The target is a bacterial peptidyl-prolyl cis-trans isomerase, an enzyme that speeds rotation about the peptide bond preceding proline.

Target sequence: MPRVQLDTSVGKIVIELFENEAPNTVANFITLTESGYYDGTKFHRVISEFMVQGGDPNSKDEDELNDGKGGPGYTIKCESHQENARRHFRGSLSMAHAGRDSGGSQFFMTHLSTPHLDPPNPDAHTVFGRIIEGQQIVESIKKDDFIQKATVVRKRSHEYKVEKTPEPEPLKLN

The starting design is a helical minibinder of 78 residues: DERYSKKELKKEIKEIFGVLNHRLKEGNKKSIKKLLKSLKKEFSKKQYKFLYKMYKELKKNPDENSPEYKRLYRKYMR

Computed backbone of the complex, before any changes:
């Protein structure tokens, strides 16, 4: 299985990715990681005894009102309701979204089990990896800690093609 | 002093109460205390007061489908 290393301001996290269960979500995460997309992004939403969330490109600037609203200009479909879908346990890597099929780049890592994010919840989140090293680091991350460097440390030789749904261009503000 | 729109808050509330209800069933008082403290930092004073009222209802009756739980939810989210 593929592996990603997150070198964070608090320490190192190593994640194993479930490419058989969530192939498109994993391909998206690998592609964004390899392009340096996550480097410098902050963990903008932290709720103790639940999860830590990051991966928003808007979190690099000082406008905290933007945090949680950015993405890569496209969405991917949820891979959370099929028979082989993984569930949320302690140390799950899962896709953040604002409703079913609206995930882009943002992800969260769980502190503890969150079964209410699994089916039959219609807004169930795609679990696409697990923490294999650094769960204590995940649990110690505070708001505004950040990813120094995200690195794909292992992947298979096949192409990681992402099936994208383009987002409309933002409207000009009045 | 609102950090979340009502639409955003509806989604966040469903996730948060799912967590609270699950942690209440586990019976870990230290975990619940840490969670509530973290929620106080994440939400506005008004939003946290609402979340805390809902927590007290779940503690008394851990059923998010109960009439009183639904009544409190609708009252705030109108």
């Amino acid at each position: 299985m593929p592996r990603v290393q997150l070198d964070t301001s608090v320490g190192k996290i190593v994640i194993e990715l479930f490419e058989n269960e969530a192939p498109n979500t994993v391909a998206n995460f690998i592609t964004l990681t390899e392009s340096g997309y996550y480097d410098g992004t902050k963990f903008h939403r932290v709720i103790s005894e639940f999860m830590v969330q990051g991966g928003d490109p808007n979190s690099k600037d000082e406008d905290e009102l933007n945090d949680g609203k950015g993405g890569p200009g496209y969405t991917i479909k949820c891979e959370s309701h099929q028979e082989n879908a993984r569930r949320h346990f302690r140390g799950s890597l899962s896709m953040a979204h604002a409703g079913r099929d609206s995930g882009g780049s943002q992800f969260f890592m769980t502190h503890l089990s969150t079964p209410h994010l699994d089916p039959p919840n219609p807004d169930a989140h795609t679990v696409f990896g697990r923490i294999i090293e650094g769960q204590q680091i995940v649990e110690s991350i505070k708001k505004d800690d950040f990813i120094q460097k995200a690195t794909v440390v292992r992947k298979r030789s096949h192409e990681y093609k992402v099936e994208k749904t383009p987002e409309p261009e933002p409207l000009k503000l009045n | 002093d609102e950090r979340y729109s009502k639409k955003e808050l509806k989604k966040e509330i469903k996730e948060i109460f799912g967590v609270l209800n699950h942690r209440l069933k586990e019976g870990n008082k230290k975990s619940i205390k840490k969670l509530l403290k973290s929620l106080k930092k994440e939400f506005s004073k008004k939003q946290y007061k609402f979340l805390y009222k809902m927590y007290k209802e779940l503690k008394k009756n851990p059923d998010e489908n109960s009439p009183e739980y639904k009544r409190l939810y609708r009252k705030y989210m109108r």

The target's site combines strand residues Arg45, Ile47 and Phe50, a loop bearing Ser48 and Glu49, and a stretch from Leu112 to Leu117 that runs from loop into helix. All structures and binding effects described here come from computational prediction, not from experiment. Each mutant is built on and compared with the current lead, initially the starting design.

## Mutant 1

What does S31A do in the binder's second helix?

Result: Predicted binding is about the same, so Ser31 stays. Alanine still touches target Glu49 but loses serine's hydrogen bond to it, suggesting that bond contributes little.

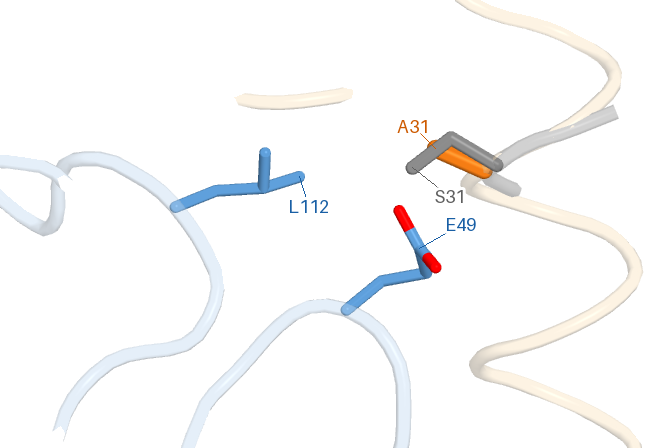
S31A near target Glu49 and Leu112, with the old side chain gray, the new one orange and target residues blue. Here and below, any dashes link polar atoms that lie close in one sampled model; the text follows the consensus of the predictions, so the two can differ.

## Mutant 2

How does S38H, further along that helix, fare?

Result: It is predicted to bind worse. Histidine keeps contact with target Ile47 but loses Ser48, including a hydrogen bond to its backbone, and binder Leu39 leaves Ile47. The ring may be too bulky here.

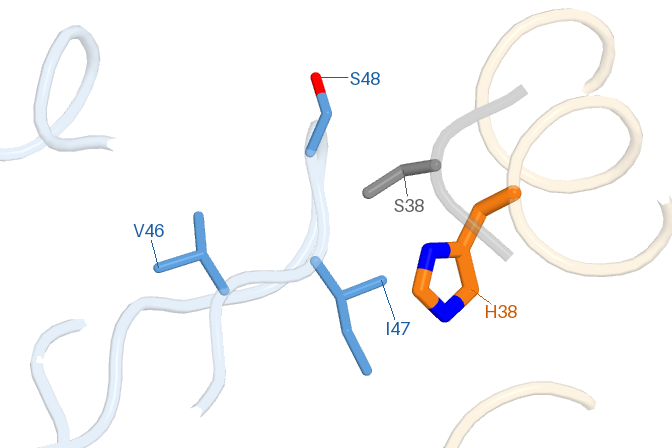
S38H beside target Val46, Ile47 and Ser48.

## Mutant 3

What follows from V19I in the first helix?

Result: Performance in silico is essentially level, and Val19 stays. Isoleucine retains target Phe50 and His116, adding Thr114 and a backbone hydrogen bond to His116 without evident benefit.

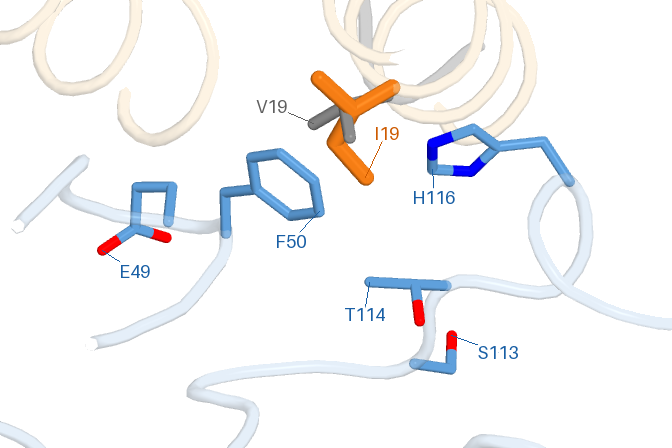
V19I with target Phe50, Thr114 and His116.

## Mutant 4

What happens when E15M, in the first helix, accompanies S31K?

Result: The pair is predicted to bind better and becomes the current lead. Met15 gives up glutamate's salt bridge to target Arg45 and hydrogen bond to His125, keeps Phe50 and His116, and gains Leu117. Lys31 touches target Glu49 without serine's hydrogen bond. Nonpolar packing by methionine may explain the gain, but neither replacement is tested alone.

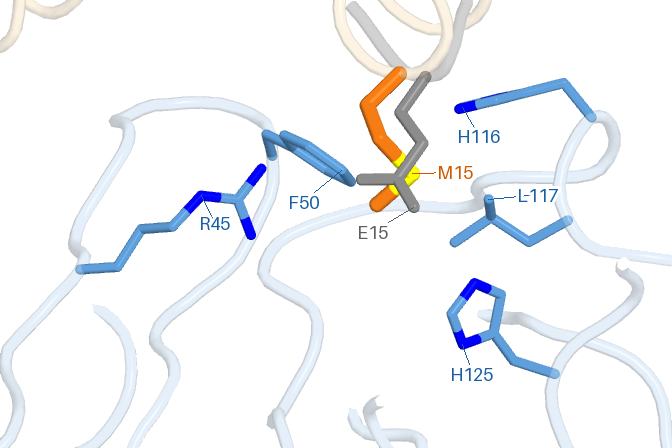
E15M among target Arg45, Phe50, His116, Leu117 and His125.

## Mutant 5

How does the first helix respond to V19Y?

Result: This mutant is expected to be a much weaker binder. Tyrosine reaches beyond target Phe50 to Glu49, Thr114 and His116. It hydrogen-bonds to the Glu49 backbone while binder Arg23 loses that bond, so the ring may crowd its neighbour.

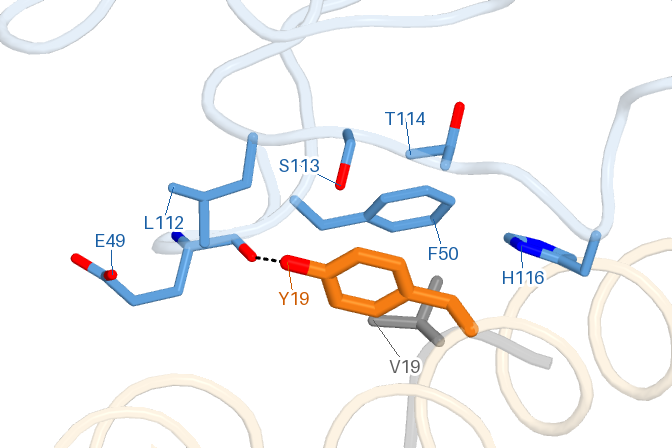
V19Y with target Glu49, Phe50, Thr114 and His116.

## Mutant 6

What does G18A, adding a methyl group to the first helix, do?

Result: Predicted binding hardly moves, and Gly18 stays. Alanine rests against target His116, which glycine only grazes, while binder Lys11 loses target Ala98.

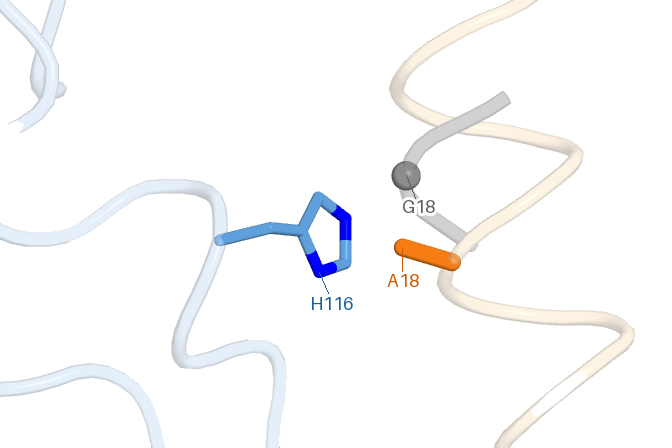
G18A beside target His116.

## Mutant 7

What comes of reversing a first-helix charge with E12R?

Result: The mutant underperforms severely in silico. Glu12 forms a salt bridge with target Arg45, which arginine would probably repel. The mutant cannot be placed reliably on the target, so its contacts are unknown.

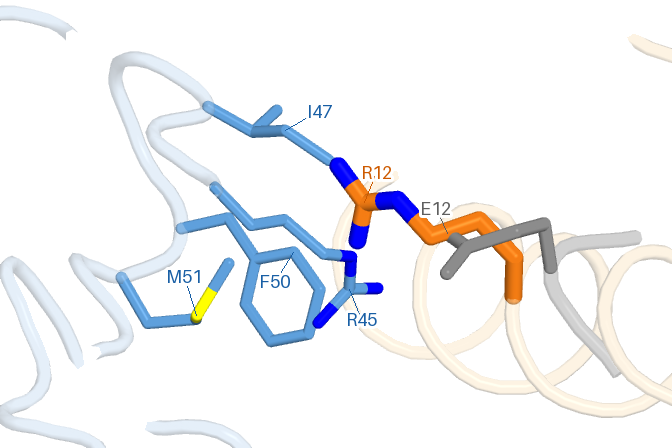
E12R laid onto the current lead's pose, near target Arg45, Ile47 and Phe50.

## Mutant 8

How does K34Y in the second helix compare?

Result: Weaker binding is expected. Lys34 lies against target Glu49 and forms a salt bridge with it, whereas tyrosine only brushes Ser48 and Glu49. Losing the charge pair is the likely cost.

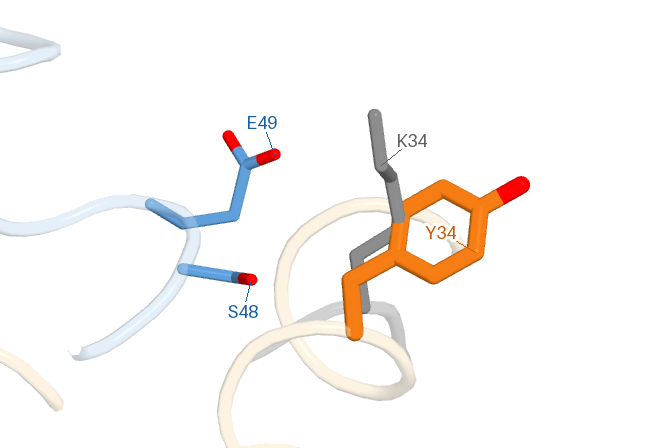
K34Y beside target Ser48 and Glu49.

## Mutant 9

What if E42D shortens an acidic side chain in the second helix?

Result: The mutant is predicted to bind worse. Glu42 only skims target Arg45 and Val46, while aspartate forms a salt bridge with Arg45 and contacts Ile47. These apparent gains leave the outcome unexplained.

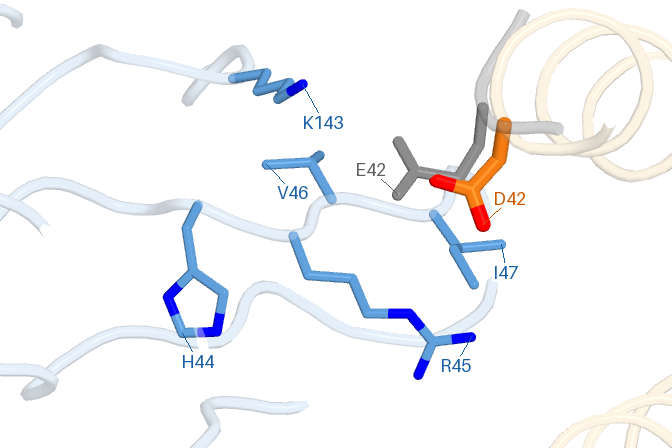
E42D near target Arg45, Val46 and Ile47.

## Mutant 10

What is the effect of R23N in the first helix?

Result: It underperforms in silico. Arg23 hydrogen-bonds to the backbones of target Glu49 and Ser113 and leans on Leu112. Asparagine, presumably too short, makes no lasting contact.

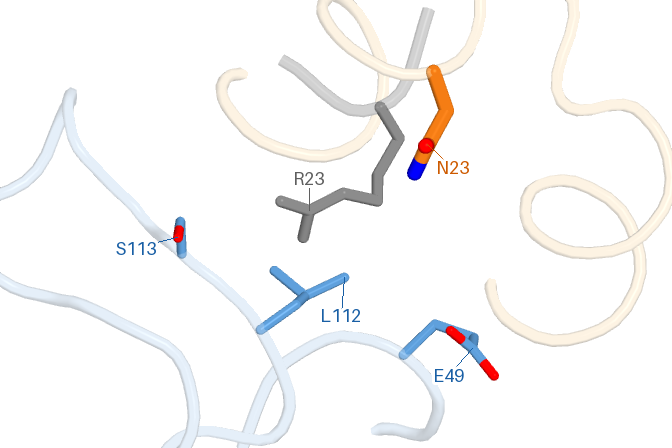
R23N with target Glu49, Leu112 and Ser113.

## Mutant 11

How does the neighbouring replacement H22M fare?

Result: It is expected to be a stronger binder and becomes the current lead. Methionine keeps histidine's contact with target Pro115 and adds Ser113. A flexible nonpolar chain may fit this surface more closely.

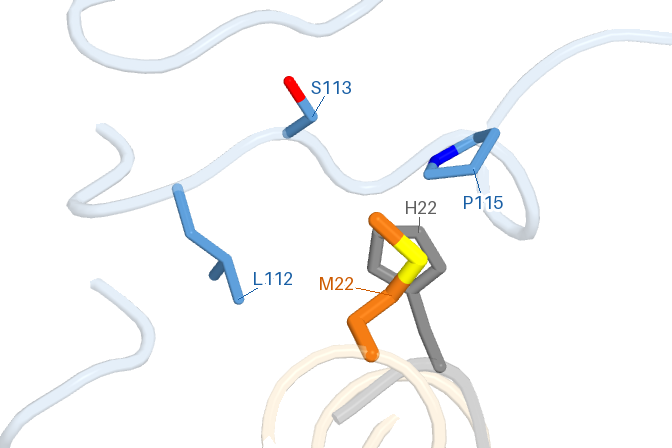
H22M with target Leu112, Ser113 and Pro115.

## Mutant 12

What does R3A do in the binder's N-terminal loop?

Result: Binding is predicted to be worse. Arg3 sits near the similarly charged target Lys143, and alanine has no stable contact. Removing a possible repulsion should help, so the contacts do not explain this.

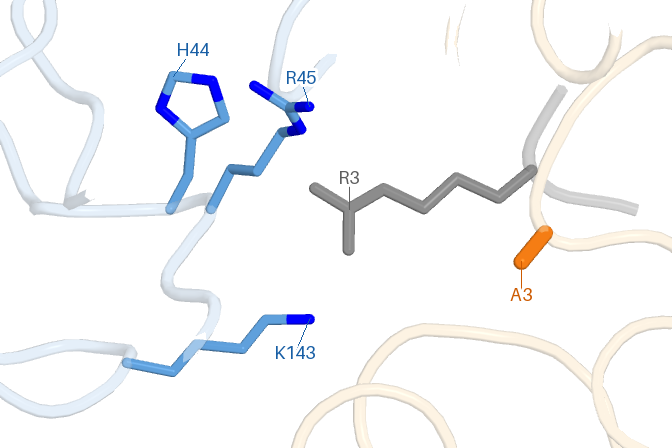
R3A near target His44, Arg45 and Lys143.

## Mutant 13

What happens when R3K is combined with V19I?

Result: The pair underperforms by a wide margin in silico. Lys3 remains near target Lys143. Ile19 adds target Thr114 and His116 to Phe50 and Leu112, while binder Arg23 loses its packing and backbone hydrogen bond with target Glu49. V19I is neutral in the starting design, but here either replacement, or both, could be responsible.

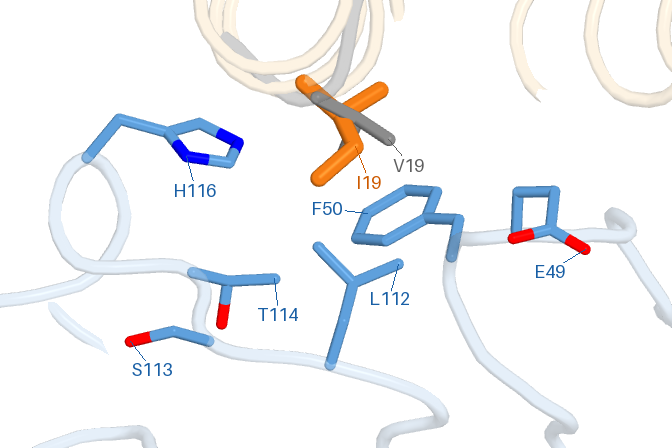
V19I with target Phe50, Leu112, Thr114 and His116.

## Mutant 14

How does I13K in the first helix compare?

Result: It outperforms the current lead in silico and takes its place. Neither side chain touches the target consistently, so contacts offer no explanation. Lysine may suit a solvent-facing position better.

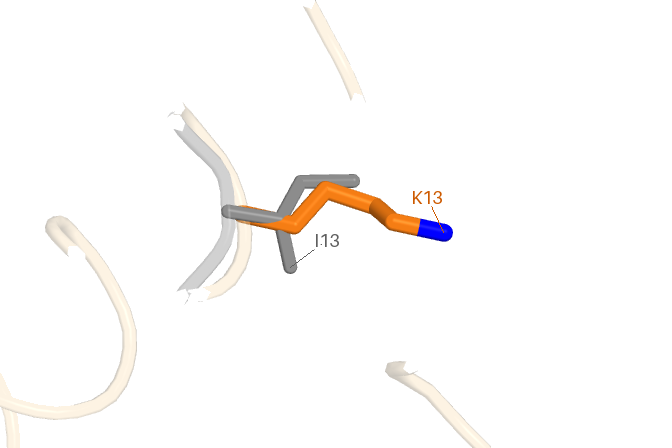
I13K, with no target residue close enough to be drawn.

## Mutant 15

What follows from Y4D, in the N-terminal loop, together with M22L?

Result: A weaker binder is expected. Asp4 loses tyrosine's faint contact with target Arg45, and Leu22 keeps target Pro115 but exchanges Ser113 for Leu112. The two effects cannot be separated.

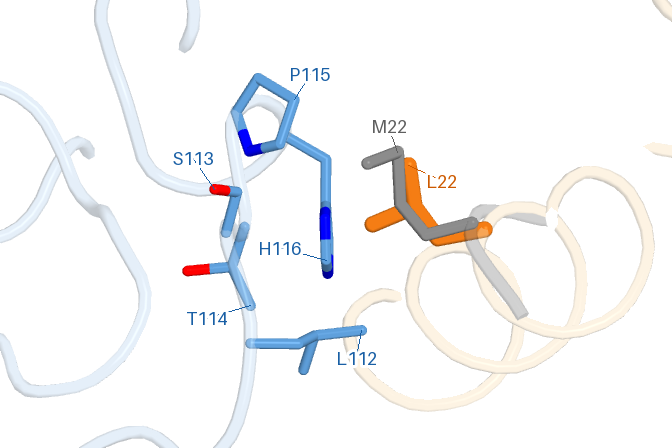
M22L with target Leu112, Ser113 and Pro115.

## Mutant 16

What does R23M do?

Result: It is predicted to bind far worse. Methionine still touches target Glu49 but loses arginine's salt bridge and backbone hydrogen bond there, along with Leu112. Taken with R23N, this suggests the position needs both reach and a charged hydrogen-bond donor.

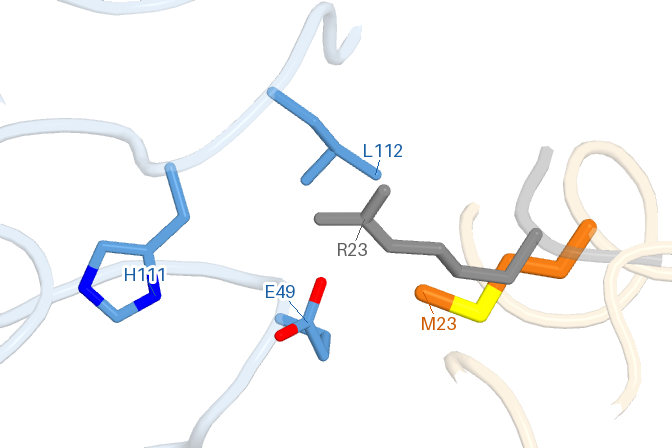
R23M near target Glu49, His111 and Leu112.

## Mutant 17

How does M15E fare alongside the second-helix replacement L35K?

Result: Much weaker binding is expected. No dependable bound arrangement emerges. Glutamate removes the methionine that meets target Phe50 and Leu117, and lysine puts a charge where Leu35 grazes target Ile47, Ser48 and Glu49. The starting design docks with Glu15, so that reversal may not be the whole cause.

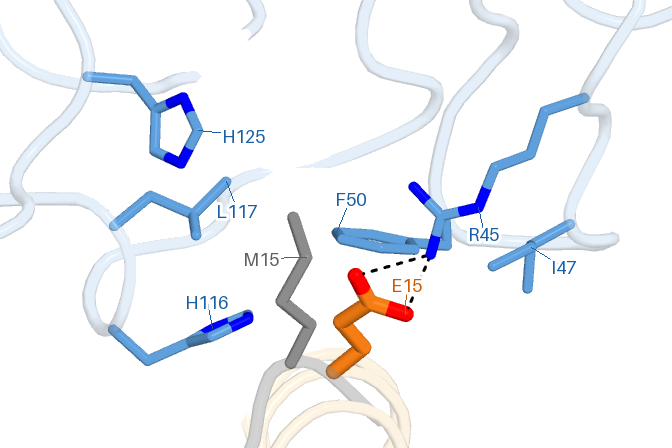
M15E among target Arg45, Phe50, His116 and Leu117.

## Mutant 18

What comes of pairing M15I with E42R?

Result: The pair is predicted to bind far worse. Its placement on the target is uncertain. Branched isoleucine may fit target Phe50 and Leu117 less well than methionine, and Arg42 may repel target Arg45, but neither effect is isolated.

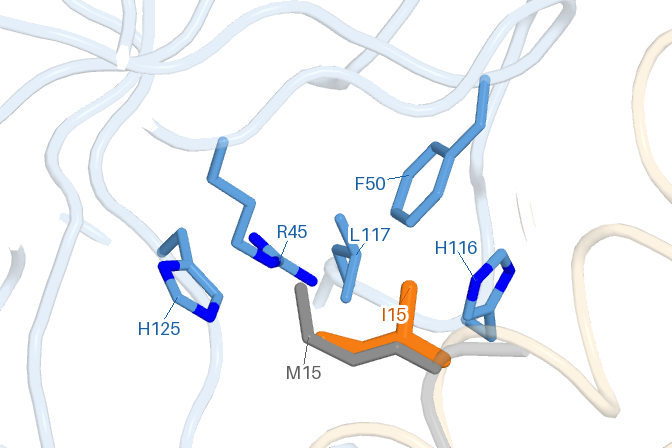
M15I laid onto the current lead's pose, near target Phe50, His116 and Leu117.

## What the target wants

The best design is mutant 14, which carries I13K, E15M, H22M and S31K. It is predicted to bind far better than the start, with a confidently modelled interface.

Its sequence is: DERYSKKELKKEKKMIFGVLNMRLKEGNKKKIKKLLKSLKKEFSKKQYKFLYKMYKELKKNPDENSPEYKRLYRKYMR

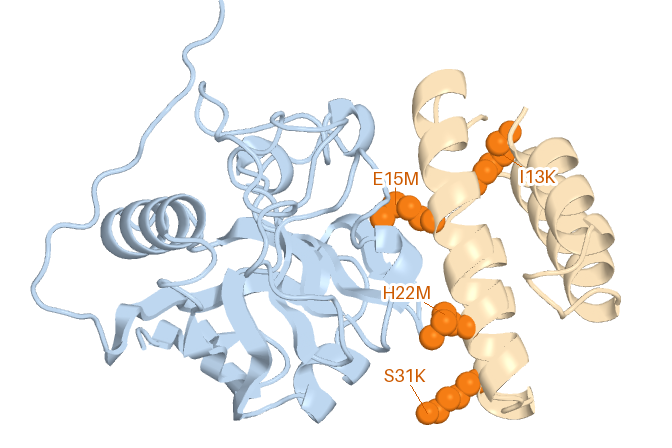
The final complex, with the target pale blue, the binder pale orange and side chains that differ from the start as orange spheres.

The predictions favor a nonpolar face on the binder's first helix: Met15, Ile16 and Val19 against target Phe50, Met15 also reaching target Leu117, and Met22 against target Ser113 and Pro115. Complementary charges flank this face, with binder Glu12 pairing with target Arg45, and binder Arg23 and Lys34 with target Glu49. On the second helix, a small Ser38 hydrogen-bonds to the backbone of target Ser48 and joins binder Leu39 against target Ile47. Binder Arg3 and Lys13 are also favored, for reasons the contacts do not reveal.

The predictions disfavor bulky rings at binder positions 19 and 38, a positive charge at 12, uncharged replacements at 23 or 34, and shortening Glu42 to aspartate. Extra contacts alone do not ensure better predicted binding, especially when they come at the expense of binder Arg23's hold on target Glu49.